Q: The target is a bacterial pyridoxamine 5'-phosphate oxidase-related, FMN-binding protein.

Target sequence: MKEVVDFLMKSQIQYFATVGTDGKPKVRPFQLMMEEGGKLYFCTSNKKEVFKEVQKQPHVELCASGENFSWLRLKGKVVFSNELTLKAKVLEASPLVKSIYNSPDNPAFEVFYLADAVATIADFSGNPPRTYNL

Starting nanobody: QVQLQESGGGLVQPGGSLRLSCAASGGINRYDAYSWVRQAPGEGREWVSSILPGFDEIFYADSVKGRFTIARDNVKNTLYLLMDSLKSDDTAVYYCAKHDGGLRPGGKVHWGQGTQVTVSS

This is the structural model for those sequences.
């Protein structure tokens, strides 16, 4: 878990892939918001296409580049959290997220994690990829 | 050191238009986010709009959606706020802000000095 979180925080941007509502691949940048209770949390607005996409197909994958030509892949099933205390933690963690949504009960503000998550970290060292079941 | 300098404020009649500029001496960075925030006399700061250049993503407050447009010019290292259909409620000091690391937790916020917009008949 710590190695995965450190990788994602250092990469700054994660590229989040979904199945579009048209059945075709879609990808856009995301940023990890926090780790809590062994879960990796992200946020989005329910007015965005990605929200509709994951409602239809919640199985997703993200990719991030790291140092020394390394990369991380993280796959799992999107699960949204309605817990107001948790949403408040995500909101207060980022000044920009706080500015955009203002309150954890903002109806557009959605927080999610990936259930049944599997991460792999690979590089060109010749070593096999390292796998983490989250 | 990042420096942000706003300009383009002034007095305008209701229904009028105005363009604000924010010169970012350190440049526009794809990993950061940039915002316009306003403050009316005696009020707290109100977020207006943000742009995340690396995400090609733009957000607007409901109060300005459809009337205001945030934009950027990477050659001039300048952030803009195009304001149309101005109302008296839009009277405020408008600040430009830079958010280190975009959405990332713990990012530092850098503020400009502000430019006054007054909407009066």
């Amino acid at each position: 878990m710590k190695e995965v979180v450190d990788f994602l925080m250092k990469s700054q941007i994660q590229y989040f892939a979904t199945v579009g509502t048209d059945g075709k691949p879609k990808v856009r940048p995301f940023q990890l918001m926090m780790e809590e209770g062994g879960k990796l949390y992200f946020c989005t607005s329910n007015k965005k296409e990605v929200f509709k996409e994951v409602q239809k197909q919640p199985h997703v994958e993200l990719c991030a580049s790291g140092e020394n030509f390394s990369w991380l892949r993280l796959k799992g099933k999107v699960v949204f959290s309605n817990e107001l205390t948790l949403k408040a933690k995500v909101l207060e963690a980022s000044p920009l997220v706080k500015s955009i949504y203002n309150s954890p009960d903002n109806p557009a503000f959605e927080v999610f994690y990936l259930a049944d998550a599997v991460a792999t970290i690979a590089d060109f060292s010749g070593n096999p990829p390292r796998t983490y079941n989250l | 050191q990042v420096q942000l300098q706003e300009s383009g404020g002034g007095l305008v009649q209701p229904g009028g238009s105005l363009r604000l500029s924010c010169a970012a001496s350190g440049g526009i960075n794809r990993y950061d986010a940039y915002s316009w925030v306003r403050q009316a006399p005696g009020e707290g700061r109100e977020w207006v709009s943000s742009i995340l250049p690396g995400f090609d993503e733009i957000f607007y407050a409901d109060s300005v959606k459809g009337r205001f447009t945030i934009a950027r010019d990477n050659v001039k290292n300048t952030l803009y706020l195009l304001m149309d259909s101005l109302k008296s409620d839009d009277t405020a000091v408008y600040y430009c802000a830079k958010h280190d690391g975009g959405l990332r937790p713990g990012g530092k916020v850098h503020w400009g000095q502000g430019t006054q917009v007054t909407v009066s008949s």

A: Every structure and effect on binding described here comes from calculation rather than measurement.

Q: The first variant is F59->G/L103->Y/R104->S/V109->T. Binder F59 rests on target K48 and I100, L103 on Q31, L96 and V97, R104 on Q12 and Q31, and V109 on P95. What happens?

A: It is predicted to weaken binding greatly, and no reliable pose emerges. Losing the F59 ring may contribute, but the mutations cannot be separated.

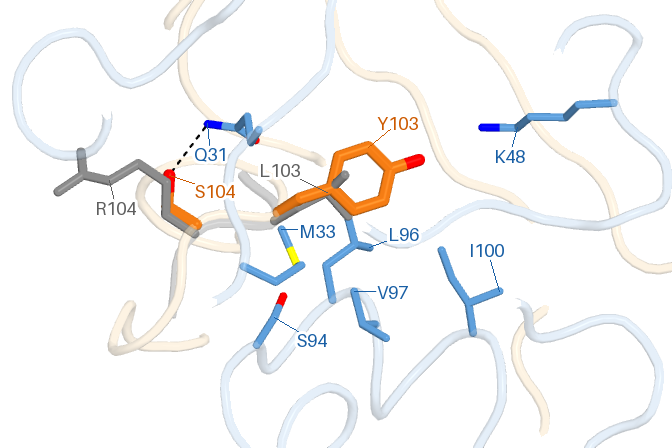
Binder L103->Y/R104->S near target Q31, L96 and V97, with old side chains gray, new ones orange and target residues blue. Dashes in these pictures mark polar contacts in a single prediction; only those that persist from model to model count as bonds in the text.

Q: What about L52->I/H99->Y? Both binder residues lie against target L96.

A: The calculation favors it, and it becomes the working design. I52 keeps that contact, while Y99 spans target P95, L96 and S99 and hydrogen-bonds to S99. Binder A33 also reaches target L96, though binder L103 leaves V97. The larger ring plausibly covers this helix better, but either mutation could be responsible.

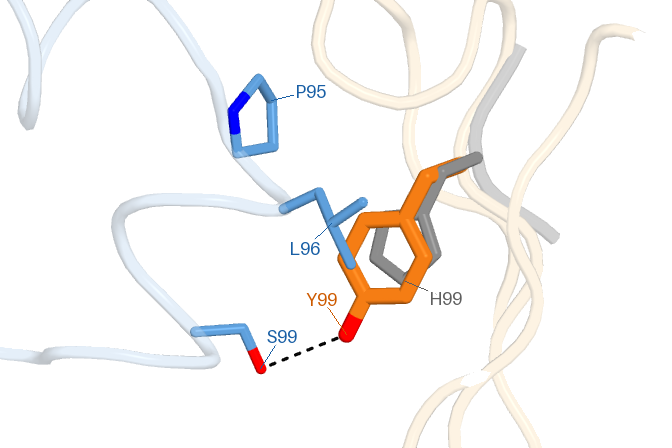
Binder H99->Y beside target P95, L96 and S99.

Q: And G54->I/Y99->L/G107->A/V109->L? Binder Y99 covers that helix, G54 grazes target P29, and G107 brushes target P95, where V109 rests.

A: It is strongly disfavored by the calculation. I54 reaches target I13, but L99 loses target S99, and A107 and L109 only skim P95. Binder E57 and F59 stop packing against target K48. Thinner coverage of the helix and lysine may outweigh the gains.

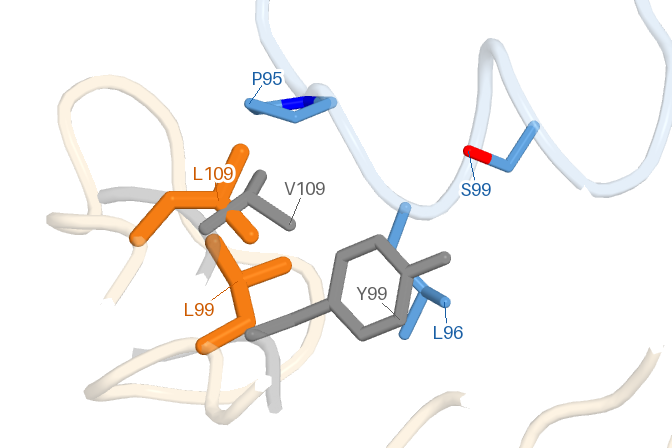
Binder Y99->L/V109->L beside target P95, L96 and S99.

Q: How does F55->L/G102->N fare? Binder F55 sits against target I13, P29, F30 and Q31, while G102 grazes Q31, S94 and L96.

A: Predicted binding is much weaker, with no dependable pose. Leucine may cover less than the ring, or asparagine may crowd the CDR3 loop.

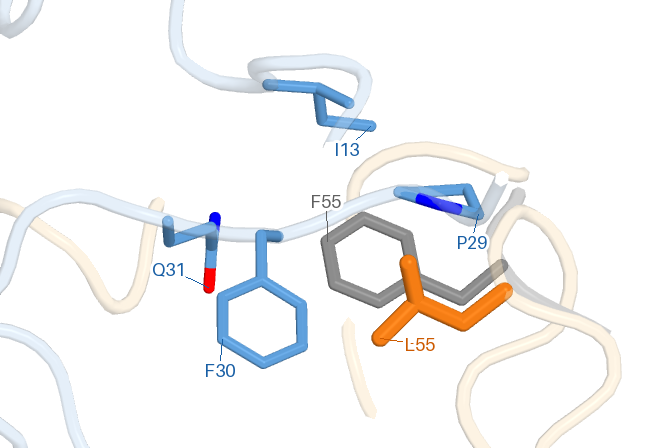
Binder F55->L among target I13, P29, F30 and Q31.

Q: Next is I52->L/G101->D/G102->N/G107->I. Binder I52 meets target L96, the G101 backbone hydrogen-bonds to Q31, and G102 and G107 make glancing contacts.

A: The calculation heavily disfavors it and cannot place the binder confidently. Glycine permits tight turns, so replacing several may distort CDR3.

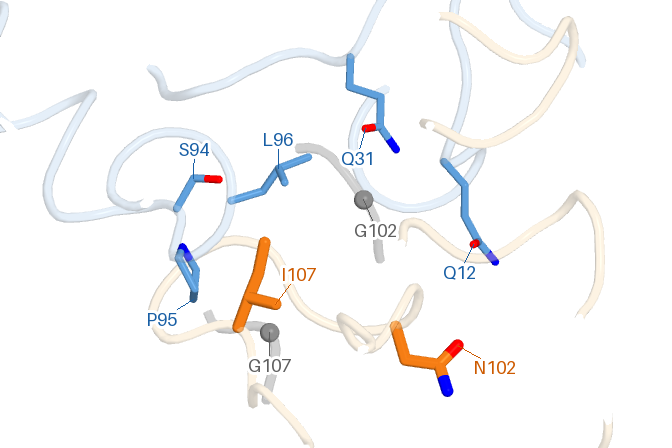
Binder G102->N/G107->I, laid onto the earlier pose, near target Q31, S94 and P95.

Q: What of F55->I/Y99->L? These binder rings cover the target's I13 patch and P95 helix, respectively.

A: It is predicted to weaken binding sharply. I55 keeps target I13 and P29 but loses F30 and Q31, and L99 loses S99. Packing against target K48 also goes, although binder R104 gains a hydrogen bond to Q12. The smaller side chains seem to lack the rings' reach.

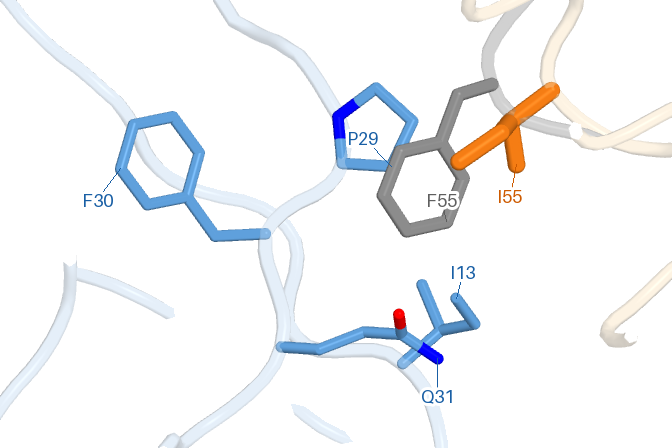
Binder F55->I among target I13, P29, F30 and Q31.

Q: And F55->W/Y99->F, at those same contacts?

A: Predicted binding is about unchanged, so the working design stays. Both rings keep their packing partners, but the hydrogen bond to target S99 disappears, as does packing by binder I52 and E57. Aromatic coverage may matter more than that bond.

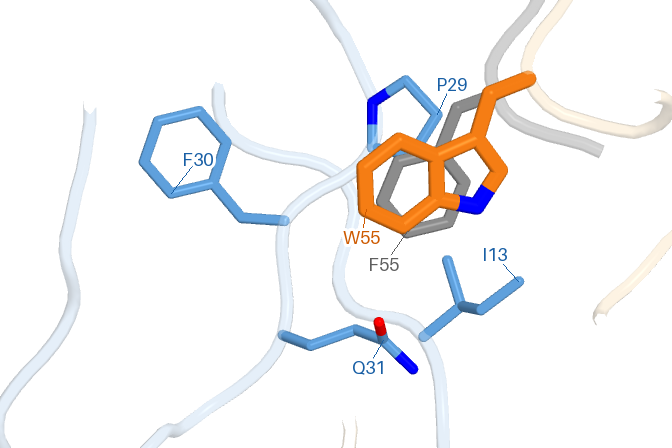
Binder F55->W among target I13, P29, F30 and Q31.

Q: What does Y99->A/K108->E do? Binder Y99 spans target P95, L96 and S99, while K108 has no steady partner.

A: Expected binding falls steeply, and the pose is uncertain. Alanine is probably too short to cover the helix, though the charge reversal could also matter.

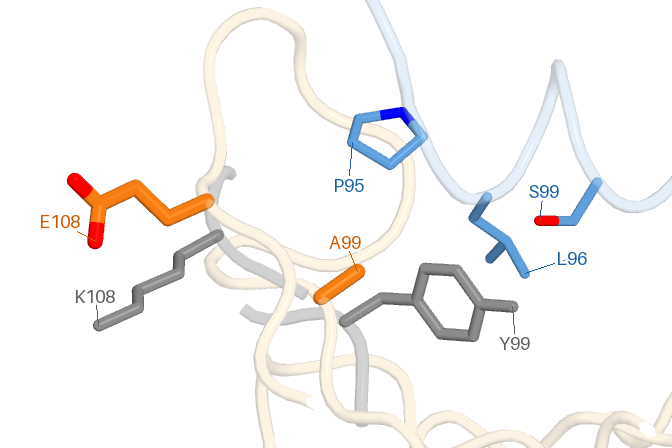
Binder Y99->A/K108->E with target P95, L96 and S99.

Q: Consider I52->L/D56->G/G107->A/K108->E. Binder I52 touches target L96 and G107 brushes P95, while D56 and K108 make no lasting contact.

A: The calculation strongly disfavors it, giving no trustworthy pose. The sparse original contacts do not explain so large a loss.

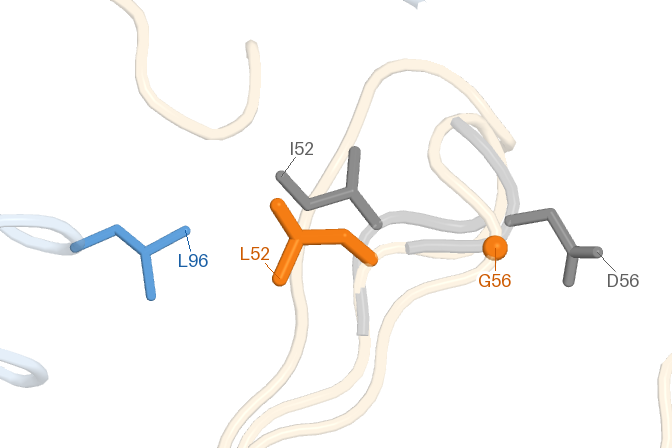
Binder I52->L/D56->G with target L96.

Q: How about G101->S/G106->F? These binder glycines make backbone hydrogen bonds to target Q31 and A93, respectively.

A: It is predicted to weaken binding greatly. F106 keeps its bond but adds no packing, and S101 loses its bond, merely grazing Q31. Added side chains may keep the loop from seating closely.

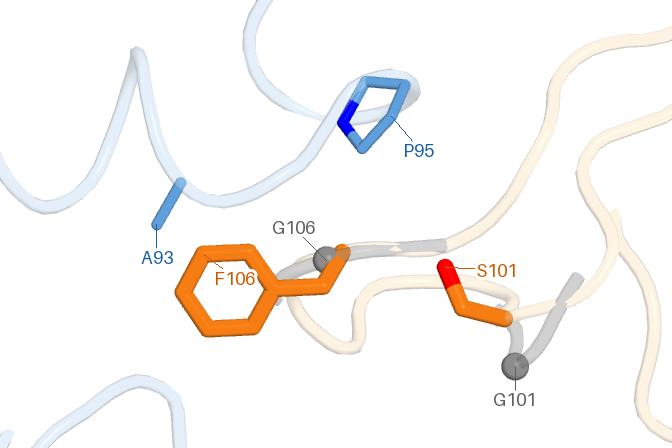
Binder G101->S/G106->F with target A93 and P95.

Q: Next is D32->S/Y99->T/G107->S/V109->I. Binder D32 has no steady partner, while Y99, V109 and, faintly, G107 meet the target's P95 helix.

A: It is heavily disfavored by the calculation, with no reliable placement. Trading the tyrosine ring for a small threonine is one plausible cause.

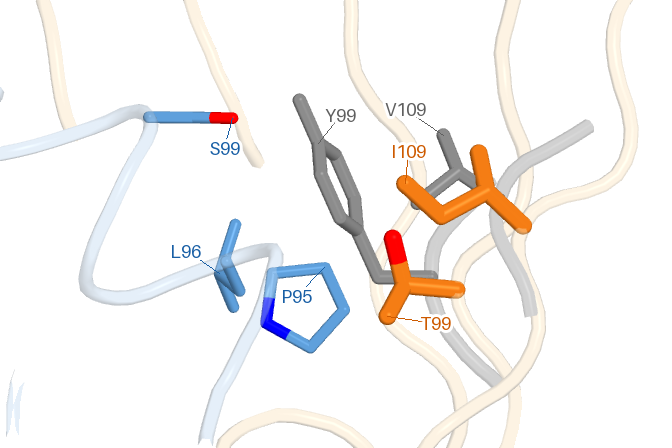
Binder Y99->T/V109->I beside target P95, L96 and S99.

Q: And E57->Y/F59->L/G102->L/L103->H? Binder E57 forms a salt bridge with target K48, F59 contacts K48 and I100, and G102 and L103 lie by Q31, S94 and L96.

A: Modelled binding is far weaker, and the pose shifts. Y57 moves to target I13 and P29, and L59 only skims its old partners. L102 takes over the backbone hydrogen bonds from L103 to target Q31 and S94, while H103 moves to M9 and M33. The new contacts apparently cannot repay the lost salt bridge and helix packing.

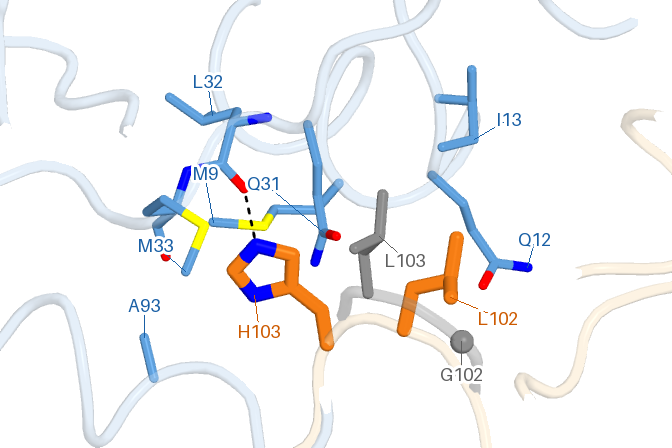
Binder G102->L/L103->H near target M9, Q31 and M33, with the old binder laid onto the new pose.

Q: What about G54->A/L103->F/G107->S/V109->L? Binder G54 grazes target P29, L103 lies against Q31 and L96, and V109 and, faintly, G107 touch P95.

A: It is predicted to strengthen binding, and all four mutations enter the working design. F103 keeps the backbone bonds and packing and adds target V97 and I100. A54 has no steady contact, S107 and L109 meet target P95 as before, and binder E57 loses packing against K48 but keeps the salt bridge. The phenyl ring likely fits the helix's hydrophobic face, although its effect is not isolated.

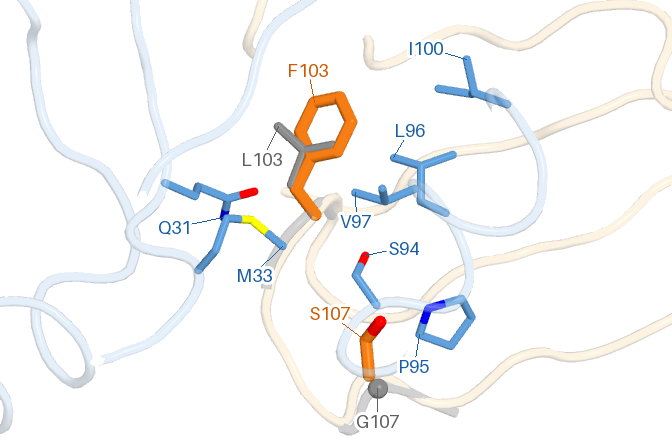
Binder L103->F/G107->S near target Q31, P95, L96, V97 and I100.

Q: How does R104->Y/L109->F fare? Binder R104 touches and hydrogen-bonds to target Q12, and L109 rests on P95.

A: The calculation disfavors it by a wide margin and finds no convincing pose. Rigid rings may fit poorly at one or both sites.

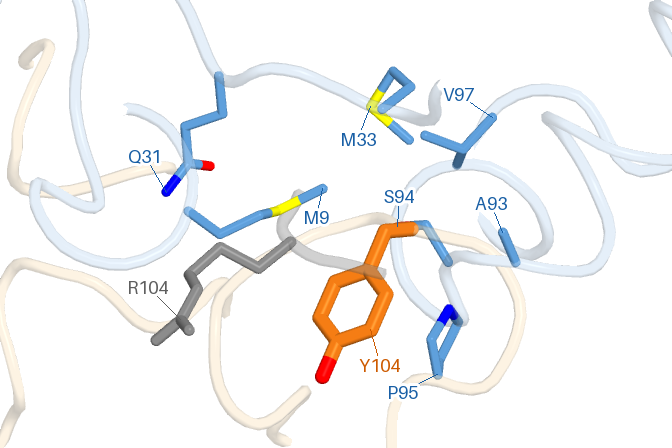
Binder R104->Y, laid onto the earlier pose, near target Q31, A93 and S94.

Q: And N29->H/R104->Y/P105->L/G106->I? Binder N29 grazes target Q12, R104 bonds to it, P105 nestles against M9, M33 and A93, and G106 bonds to A93 backbone to backbone.

A: Predicted binding drops sharply, leaving the pose unresolved. Replacing the proline and glycine may undo a turn that fits this patch.

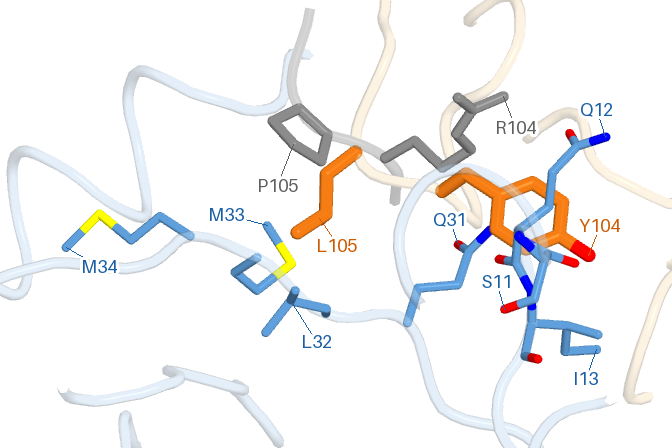
Binder R104->Y/P105->L, laid onto the earlier pose, near target Q12, Q31 and M33.

Q: What does S50->Y/G102->N do? Binder S50 touches target I100, and G102 skims Q31, S94 and L96.

A: It is predicted to weaken binding greatly, with no dependable pose. Tyrosine may crowd the helix, but G102->N also appears in earlier disfavored variants, so either could be responsible.

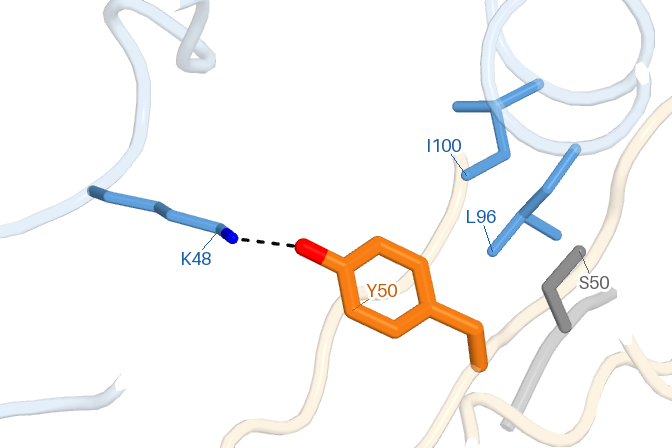
Binder S50->Y near target K48, L96 and I100.

Q: Consider N29->H/E57->D/R104->Q/L109->W. Binder R104 and, faintly, N29 meet target Q12, E57 pairs with K48, and L109 touches P95.

A: The calculation strongly disfavors it, and placement is uncertain. Aspartate may be too short for the salt bridge, or tryptophan too bulky beside the helix.

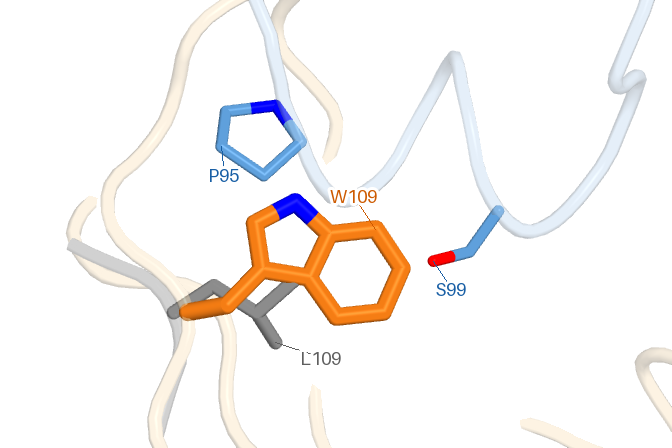
Binder L109->W, laid onto the earlier pose, beside target P95 and S99.

Q: What of Y31->I/R104->K? Binder Y31 lies against target Q12 and I13, and R104 hydrogen-bonds to Q12.

A: It is favored by the calculation and becomes the working design. I31 keeps the tyrosine's partners, while K104 leaves target Q12 and only brushes Q31, A93 and S94. These contacts do not explain the gain.

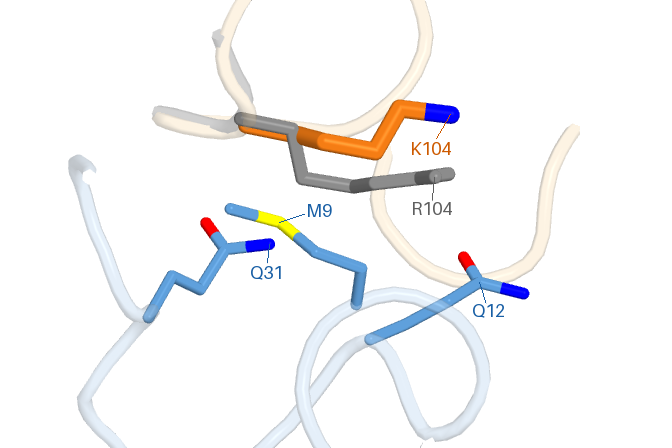
Binder R104->K near target M9, Q12 and Q31.

Q: Which design is best overall?

A: That working design, carrying Y31->I/L52->I/G54->A/H99->Y/L103->F/R104->K/G107->S/V109->L. It has a confidently modelled interface and is predicted to bind far more strongly than the start.

Final sequence: QVQLQESGGGLVQPGGSLRLSCAASGGINRIDAYSWVRQAPGEGREWVSSIIPAFDEIFYADSVKGRFTIARDNVKNTLYLLMDSLKSDDTAVYYCAKYDGGFKPGSKLHWGQGTQVTVSS

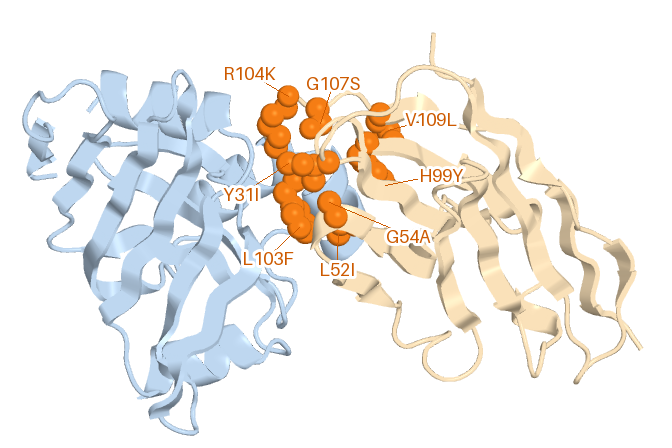
The final complex, with the target pale blue, the binder pale orange and side chains that differ from the start as orange spheres.

Q: What does this target want from a binder?

A: The predictions favor broad coverage of the target helix from P95 to I100: tyrosine or phenylalanine at binder 99, phenylalanine at 103, and medium aliphatic side chains at 52 and 109. They also favor an aromatic at binder 55 against target I13, P29 and Q31, and keeping binder E57 and F59 beside target K48. In CDR3, the favored designs retain P105 against target M9 and M33, plus backbone hydrogen bonds from binder 101, 103 and 106 to the target's Q31, S94 and A93.

Because mutations come in groups, advice on single positions is inference. Still, the predictions argue against small or aliphatic replacements at binder 55, 59 and 99, aromatic rings at 50, 104 and 109, and replacing the glycines at 101, 102 and 106.